# Designing a nanobody against a phage protein from Eubacterium

Target sequence: MNIEVKIVEYLNKNGFKAYANVPSDRPNSFVTVERTGGSNDSVVIDRPTVAIQAWADKRLSASELAYSIRDALIGMVSEVNICKVSINSIYNYPDPESGSNRYQLVVDFVTT

Starting nanobody, numbered sequentially along the chain: EVQLVESGGGLVQAGGSLRLSCVASGIIASDSSMAWYRQPPGNERDWVATIYKSLKIYADSVKGRFTVSRDNAKNTLYLQMNSLEPEDTATYYCWDFRAGIWGQGTLVTVSS

Computed backbone of the complex, before any changes:
């Protein structure tokens, strides 16, 4: 499966404005999703590592958005072909070019 | 074992107000995101609102009319629904993202 598409669809269904790319018309708060790595242990099992970024107009708002996303992502274990969701880390990750308030989650999945 | 029990539903005329409550029994993480969903008759369950600490987000269809709040001391989630419309008729469900459980639902019927 394309894990980025699955995460974007899931997050939008649960009230987050999620995108695979930073949109040109930015909402005041939104979420971006990017697969950064992972391993494929077999023909049927994938272990993607995904970076998920919570963007907001204030640092506190970005952090609270990130923790709400964490809670929603844990629920993805109920989705078809999602076997495991592990929140690796959550941290402040401001955009160096713009200085935009942003938190990042690094999430490890096991998918089939 | 954690259970969620919704209450406060009923029959109300258009333009009216209701306050829904969701009481959790057992141990609930105080830092968990909680949400309201609703299922209109014959339709899928749709997201309504999420609360995490000071973060409150709403579906566009209810923004400005509904307010989500939480009293951690009482283990209770609330939904204040104002300016109710017939399209708000649904069974309303409480959800705790960390516990991964649904309540049994409370029916809201808005008559014209």
């Amino acid at each position: 499966m394309n894990i980025e598409v699955k995460i974007v669809e899931y997050l939008n269904k649960n009230g987050f404005k999620a995108y695979a790319n930073v949109p040109s018309d930015r909402p005041n708060s939104f979420v971006t999703v990017e697969r950064t790595g992972g391993s494929n242990d077999s023909v049927v099992i994938d272990r993607p590592t995904v970076a998920i970024q919570a963007w907001a107009d204030k640092r506190l708002s970005a952090s609270e958005l990130a923790y709400s996303i964490r809670d929603a992502l844990i629920g993805m274990v109920s989705e078809v072909n999602i076997c495991k969701v592990s929140i690796n880390s959550i941290y402040n990750y401001p955009d160096p070019e713009s200085g935009s308030n942003r938190y990042q989650l690094v999430v490890d999945f096991v998918t089939t | 074992e954690v259970q969620l029990v919704e209450s406060g539903g009923g029959l109300v005329q258009a333009g009216g107000s209701l306050r829904l409550s969701c009481v959790a029994s057992g141990i609930i993480a105080s830092d968990s995101s909680m949400a309201w969903y609703r299922q209109p008759p014959g339709n899928e369950r749709d997201w309504v609102a999420t609360i995490y600490k000071s973060l409150k987000i709403y579906a566009d269809s209810v923004k400005g009319r509904f307010t989500v709040s939480r009293d951690n001391a009482k283990n209770t989630l609330y939904l204040q629904m104002n300016s109710l419309e017939p399209e708000d008729t649904a069974t309303y469900y409480c959800w705790d993202f960390r516990a991964g459980i649904w309540g049994q639902g409370t029916l809201v019927t808005v008559s014209s």

All structures and binding effects here are predictions rather than measurements, and they may be mistaken.

## S32→R

The binder's S32, in CDR1, only grazes the target's D71. Arginine here is expected to enhance affinity, and this becomes the working design.

R32 hardly touches D71 either. Elsewhere, the binder's S33, K53 and F97 gain packing, while its D31 loses a salt bridge to target R70 and S33 loses a hydrogen bond to D71. These mixed changes do not clearly explain the gain.

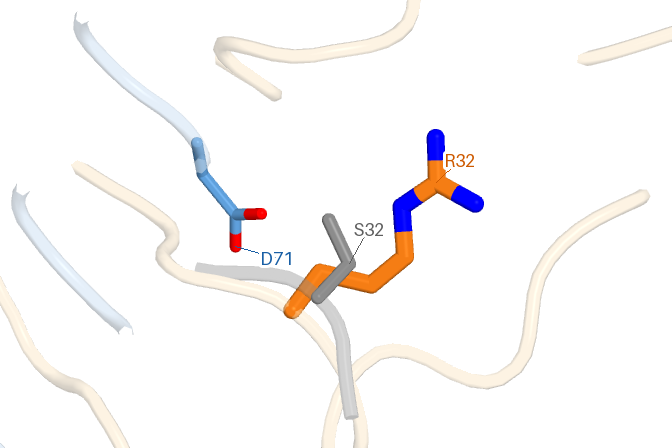
S32→R beside target D71, with the old side chain gray, the new one orange and target residues blue. In every panel, a dashed line is a polar contact in that particular model; the text goes by what most predictions agree on, which may be fewer bonds.

## Y52→F

In CDR2, the binder's Y52 lies against E64, Y67 and S68 on a target helix. Phenylalanine comes out about level in the prediction, so tyrosine stays. The ring keeps all three contacts, suggesting that the hydroxyl adds little here.

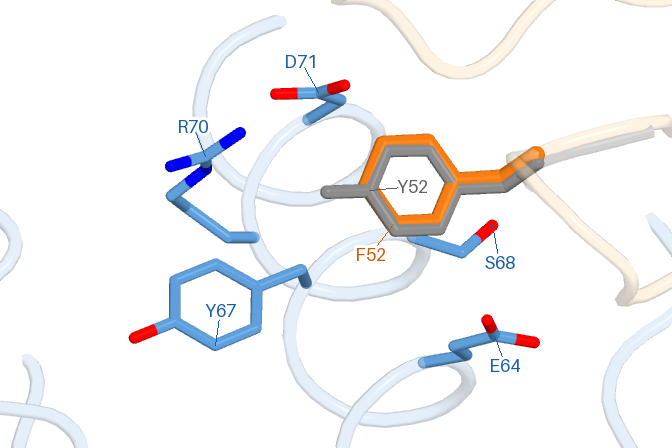
Y52→F with target E64, Y67 and S68.

## Y52→N

Asparagine now replaces the same ring over target E64, Y67 and S68. Predicted affinity falls sharply, and the binder has no reliable placement. A short polar side chain probably cannot cover the surface that either aromatic ring does.

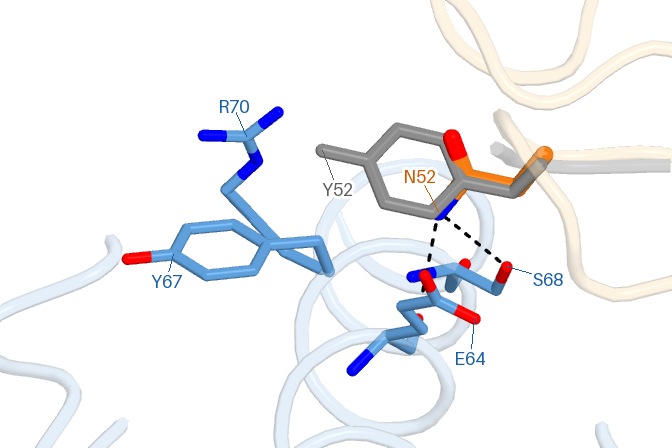
Y52→N with target E64, Y67 and S68.

## S54→H + R98→Y

The binder's S54, in CDR2, hydrogen-bonds to target E64. Its R98, in CDR3, forms a salt bridge with target D71 but sits near the similarly charged R70. The pair comes out ahead in the prediction and is carried forward.

H54 keeps the hydrogen bonds and adds packing against E64. Y98 hydrogen-bonds to D71 and rests against both D71 and target I74. Added contact and relief of charge repulsion may both help, though the two mutations cannot be credited separately.

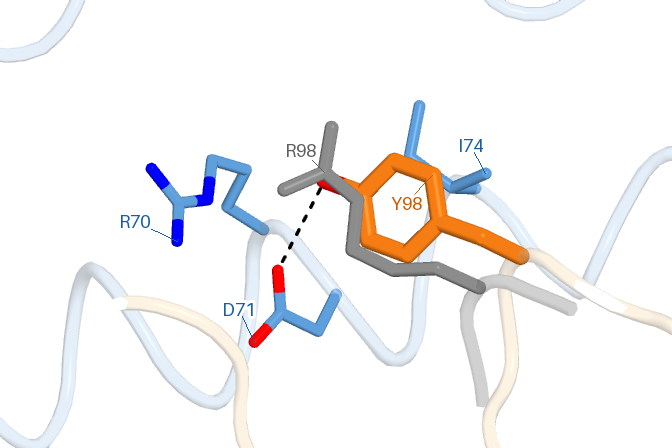
R98→Y with target R70, D71 and I74.

## T50→S + Y98→F

The binder's T50, in CDR2, just brushes target N14, while Y98 bonds to target D71 and leans on I74. Together these mutations are expected to reduce affinity greatly.

S50 remains marginal. F98 keeps the packing but has no hydroxyl to offer D71. That missing bond is the likelier cause, although a cost from S50 cannot be excluded.

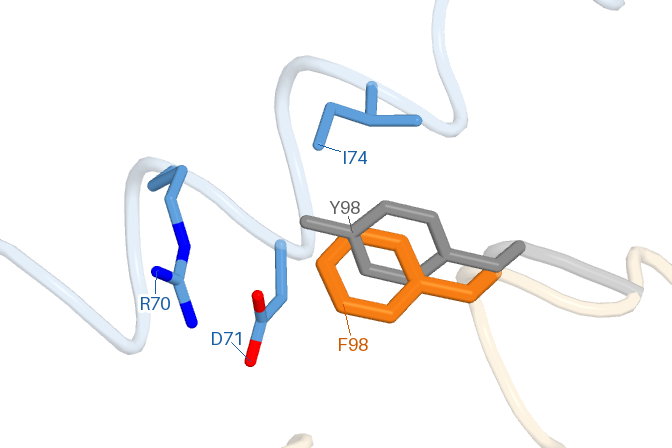
Y98→F with target R70, D71 and I74.

## M34→L + I57→L

The binder's M34, in CDR1, has no consistent target contact, and its I57, in CDR2, touches F16 in a target loop. The prediction puts this design ahead, and both leucines join the working design.

L34 still makes no lasting contact, and L57 still meets F16. The only new feature is an unfavorable-looking approach of binder K63 to target K17. A subtler improvement in fit is possible, but the contacts leave the gain unexplained.

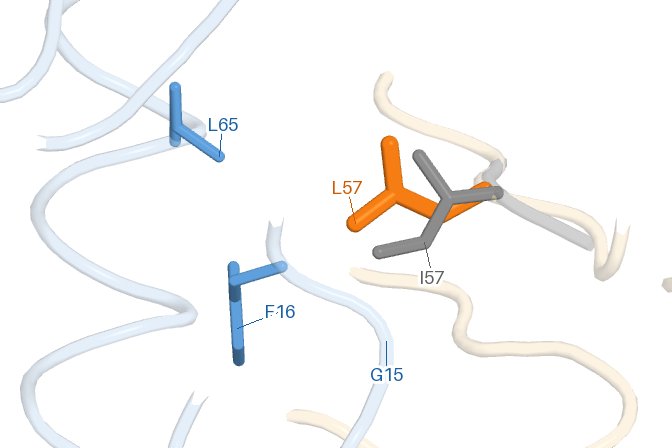
I57→L with target G15, F16 and L65.

## R32→D

In the working design, the binder's R32 sits near another positive charge, target R70. With aspartate, the design falls far behind in the prediction.

D32 only skims target D71, and the binder's Y98 loses its hold on D71 and I74. Reversing the charge may simply trade one repulsion for a more disruptive one beside the acidic D71.

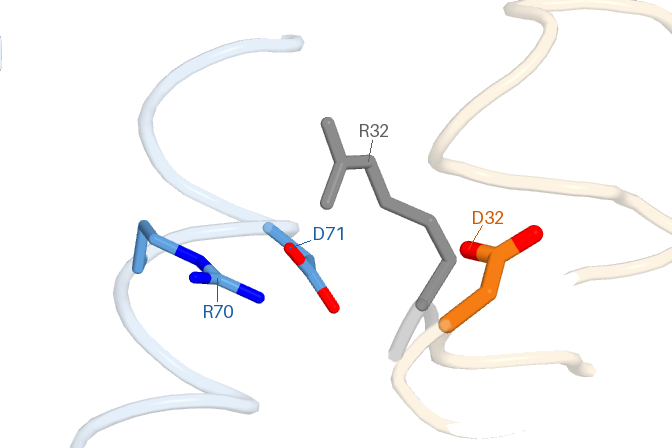
R32→D with target R70 and D71.

## S33→V + Y52→K

The binder's S33, in CDR1, hydrogen-bonds to target D71 through both backbone and side chain, while Y52 covers target E64 and Y67. A large loss of affinity is predicted, and the binding arrangement becomes uncertain. Valine lacks the hydroxyl and lysine lacks the ring, so either could be responsible.

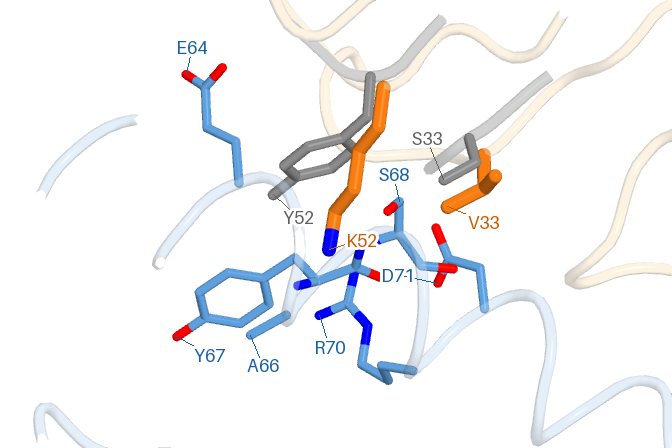
S33→V + Y52→K laid onto the earlier design's pose, with target E64, Y67 and D71.

## F97→N + Y98→P

In CDR3, the binder's F97 nestles among target N14, D71, A72 and G75, next to Y98 on D71 and I74. This design comes out far behind in the prediction, with no dependable docking position. Removing both rings probably strips away much of the loop's packing, and proline may also distort its backbone.

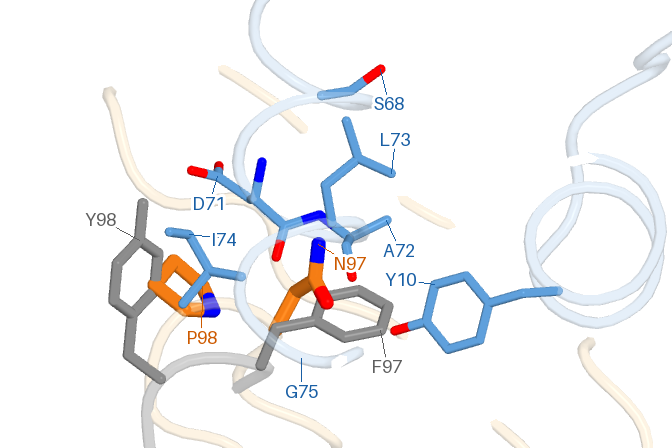
F97→N + Y98→P laid onto the earlier design's pose, with target D71, A72, I74 and G75.

## Y52→R + H54→F

The binder's Y52 rests on target E64 and Y67, and H54 hydrogen-bonds to E64. The combination is expected to reduce affinity substantially.

R52 forms salt bridges with E64 and D71 but approaches the positive R70. F54 touches target L60, S61 and E64 without hydrogen bonding. The binder's D31, L55 and Y98 also lose hydrogen bonds. The new salt bridges apparently cannot compensate for the disrupted network.

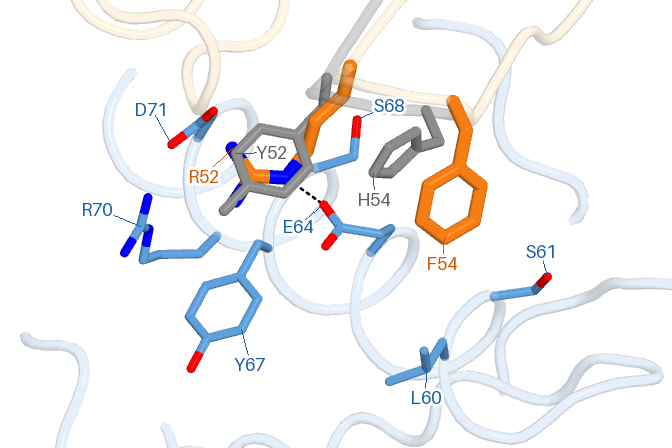
Y52→R + H54→F with target L60, S61, E64, R70 and D71.

## Y52→R + F97→Y

Arginine again replaces the binder's ring on target E64 and Y67, while tyrosine replaces its ring among N14, D71, A72 and G75. The prediction places this design far behind and cannot settle on a complex. Lost aromatic packing at 52 or a crowded hydroxyl at 97 could each contribute.

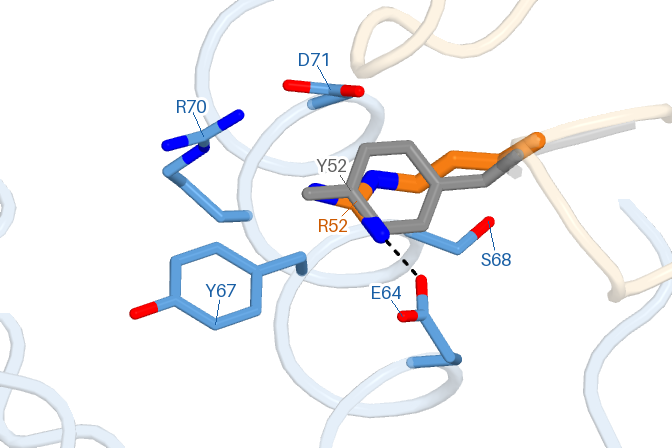
Y52→R with target E64, Y67, R70 and D71.

## F97→L

The binder's F97 spans from target N14 to D71, A72 and G75 on a neighboring helix. Leucine alone is expected to cause a steep drop in affinity.

L97 keeps D71 and A72 but misses N14 and G75. The binder's Y98 loses its bond to D71, although S33 gains one to target S68. Hydrophobicity seems insufficient without the ring's reach and flat shape.

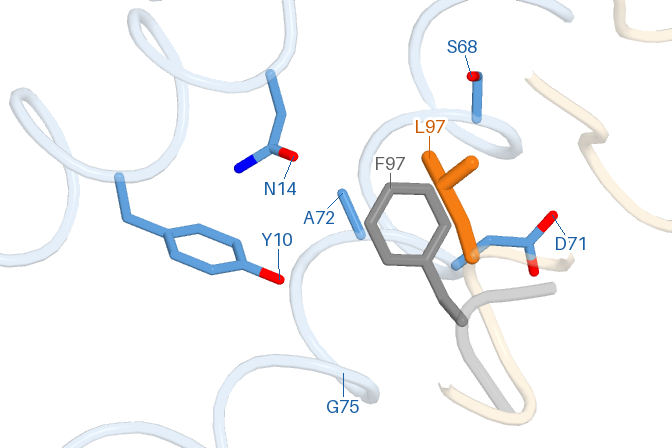
F97→L with target N14, D71, A72 and G75.

## R32→I + Y98→W

The binder's R32 lies near target R70, and Y98 engages target D71 and I74. This pair trails the working design by a wide margin in the prediction.

The binder shifts, and its D31 loses a backbone bond to R70. I32 makes only glancing contact with D71, while W98 retains I74 alone. The bulkier ring may be unable to reproduce tyrosine's bonding geometry, though I32 could share the blame.

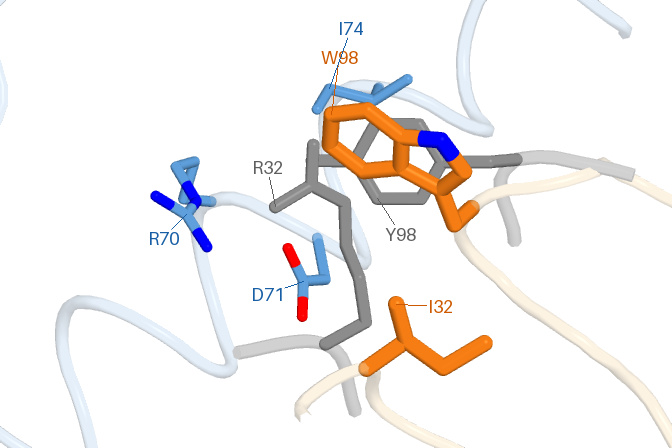
R32→I + Y98→W with target R70, D71 and I74.

## S33→T + Y52→F

The binder's S33 bonds to target D71, and Y52 lies on target E64 and Y67. These two conservative mutations are predicted to weaken binding greatly.

Both new residues keep the old contacts and also touch target S68, but the binder's Y98 loses its bond to D71. Since Y52→F was neutral in an earlier background, threonine's extra methyl is the likelier culprit, perhaps by crowding the area around D71.

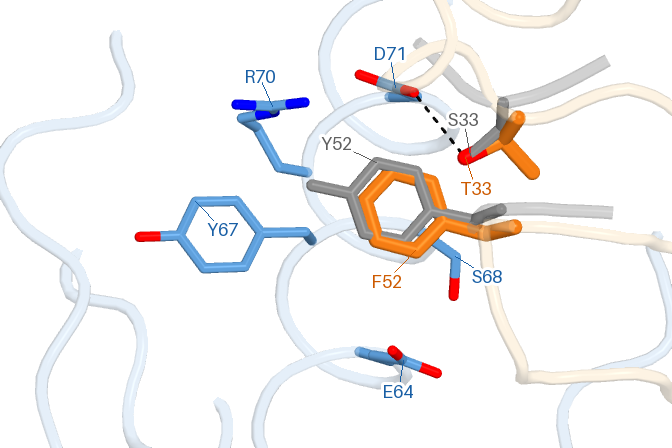
S33→T + Y52→F with target E64, Y67, S68 and D71.

## L57→V

The binder's L57 makes hydrophobic contact with target F16. Valine leaves the design far behind in the prediction. It has no stable contact with the target, probably because it is too short to reach the ring that both leucine and isoleucine touch.

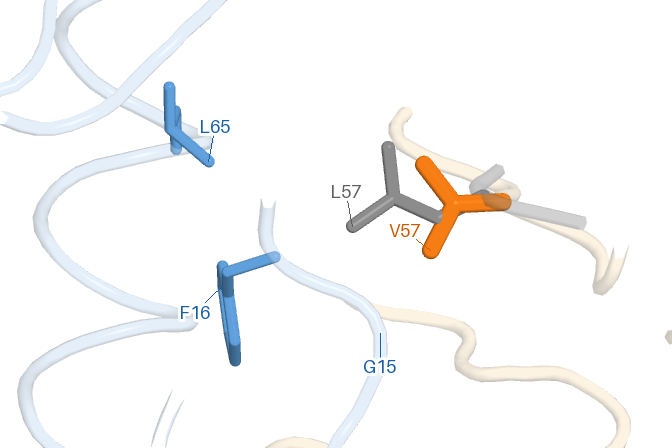
L57→V with target G15, F16 and L65.

## Y52→F + F97→Y

Here a hydroxyl is removed from the binder's ring on target E64 and Y67, and one is added to its ring among N14, D71, A72 and G75. Affinity is expected to fall markedly, and no convincing bound arrangement emerges.

The earlier tolerance of F52 points toward Y97, whose hydroxyl may not fit this snug site. Both designs containing Y97 fare badly, but neither tests it alone.

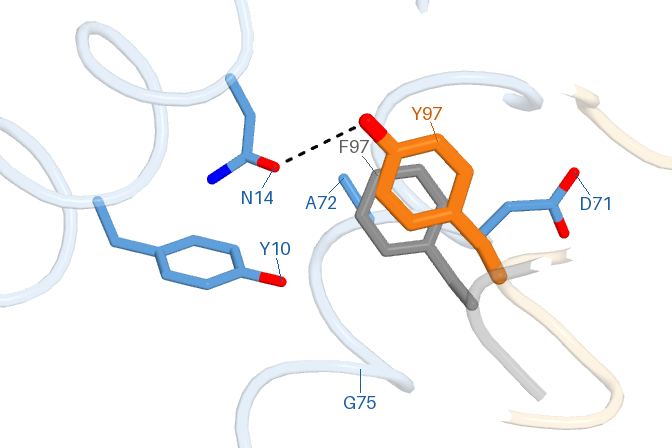
F97→Y with target N14, D71, A72 and G75.

## R32→L + S33→R

The binder's R32 is close to target R70, and S33 bonds directly to target D71. The design comes out far behind in the prediction, with its position on the target unresolved. Arginine might seem a natural partner for D71, but it is probably too large for serine's place. The effect of L32 cannot be separated out.

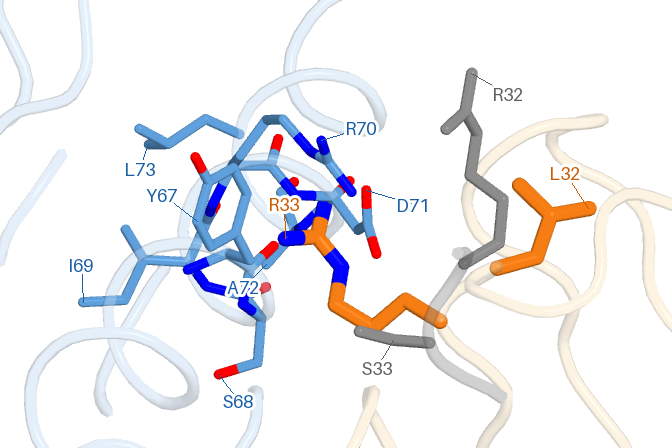
R32→L + S33→R laid onto the earlier design's pose, with target Y67, S68, R70 and D71.

## S33→G + Y52→H

These mutations replace the binder's hydroxyl partner for target D71 and its ring over E64 and Y67. They are expected to reduce affinity severely, and the modelled complex is unreliable. Glycine cannot make the side-chain bond, and histidine's smaller, more polar ring may cover the helix less well.

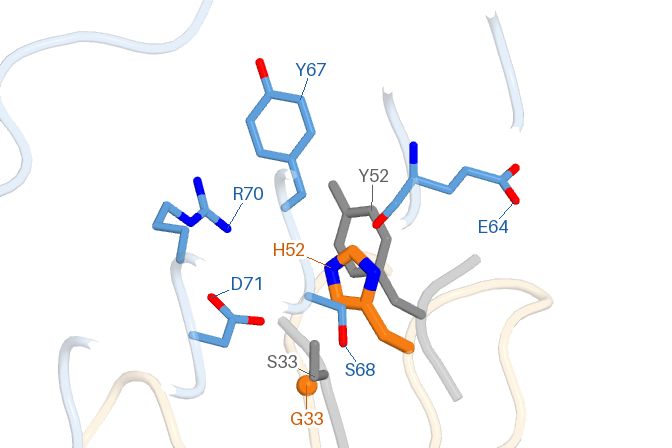
S33→G + Y52→H with target E64, Y67 and D71.

## The resulting design and what the target wants

The best design carries S32→R + M34→L + S54→H + I57→L + R98→Y. It comes out far ahead of the starting nanobody in the prediction, with a confidently modelled interface.

Final sequence: EVQLVESGGGLVQAGGSLRLSCVASGIIASDRSLAWYRQPPGNERDWVATIYKHLKLYADSVKGRFTVSRDNAKNTLYLQMNSLEPEDTATYYCWDFYAGIWGQGTLVTVSS

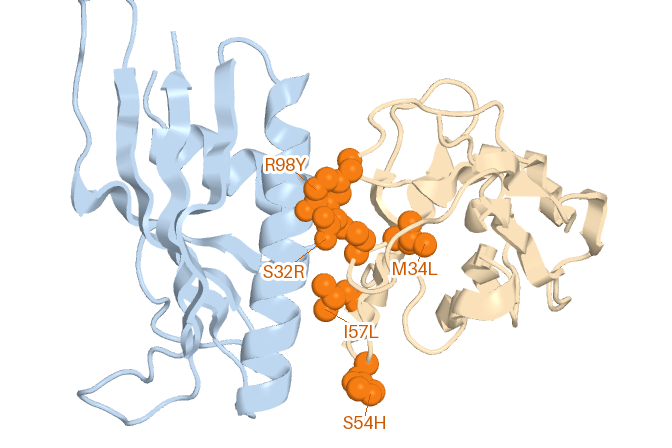
The whole final complex, with the target pale blue, the binder pale orange and side chains that differ from the start as orange spheres.

The predictions favor hydrogen bonds to the target's two acidic helix residues. D71 is served by a small serine at binder position 33 and a tyrosine at 98, whose bond disappears in many of the poorer designs. E64 is served by the binder's H54 and the backbone of L55.

Around these bonds, the predictions favor well-fitted rings and hydrophobic side chains: tyrosine or perhaps phenylalanine at 52 against target Y67, phenylalanine at 97 between target N14 and G75, and leucine at 57 reaching target F16. The binder's framework residues Y37 and W47 also contact N14 but were never varied. Arginine is preferred at 32, for reasons the contacts do not reveal.

The predictions argue against shortening 57, removing the ring at 52 or 97, and placing aspartate at 32. On the less direct evidence of paired mutations, they also disfavor enlarging 33, adding a hydroxyl at 97 and giving up the hydroxyl at 98.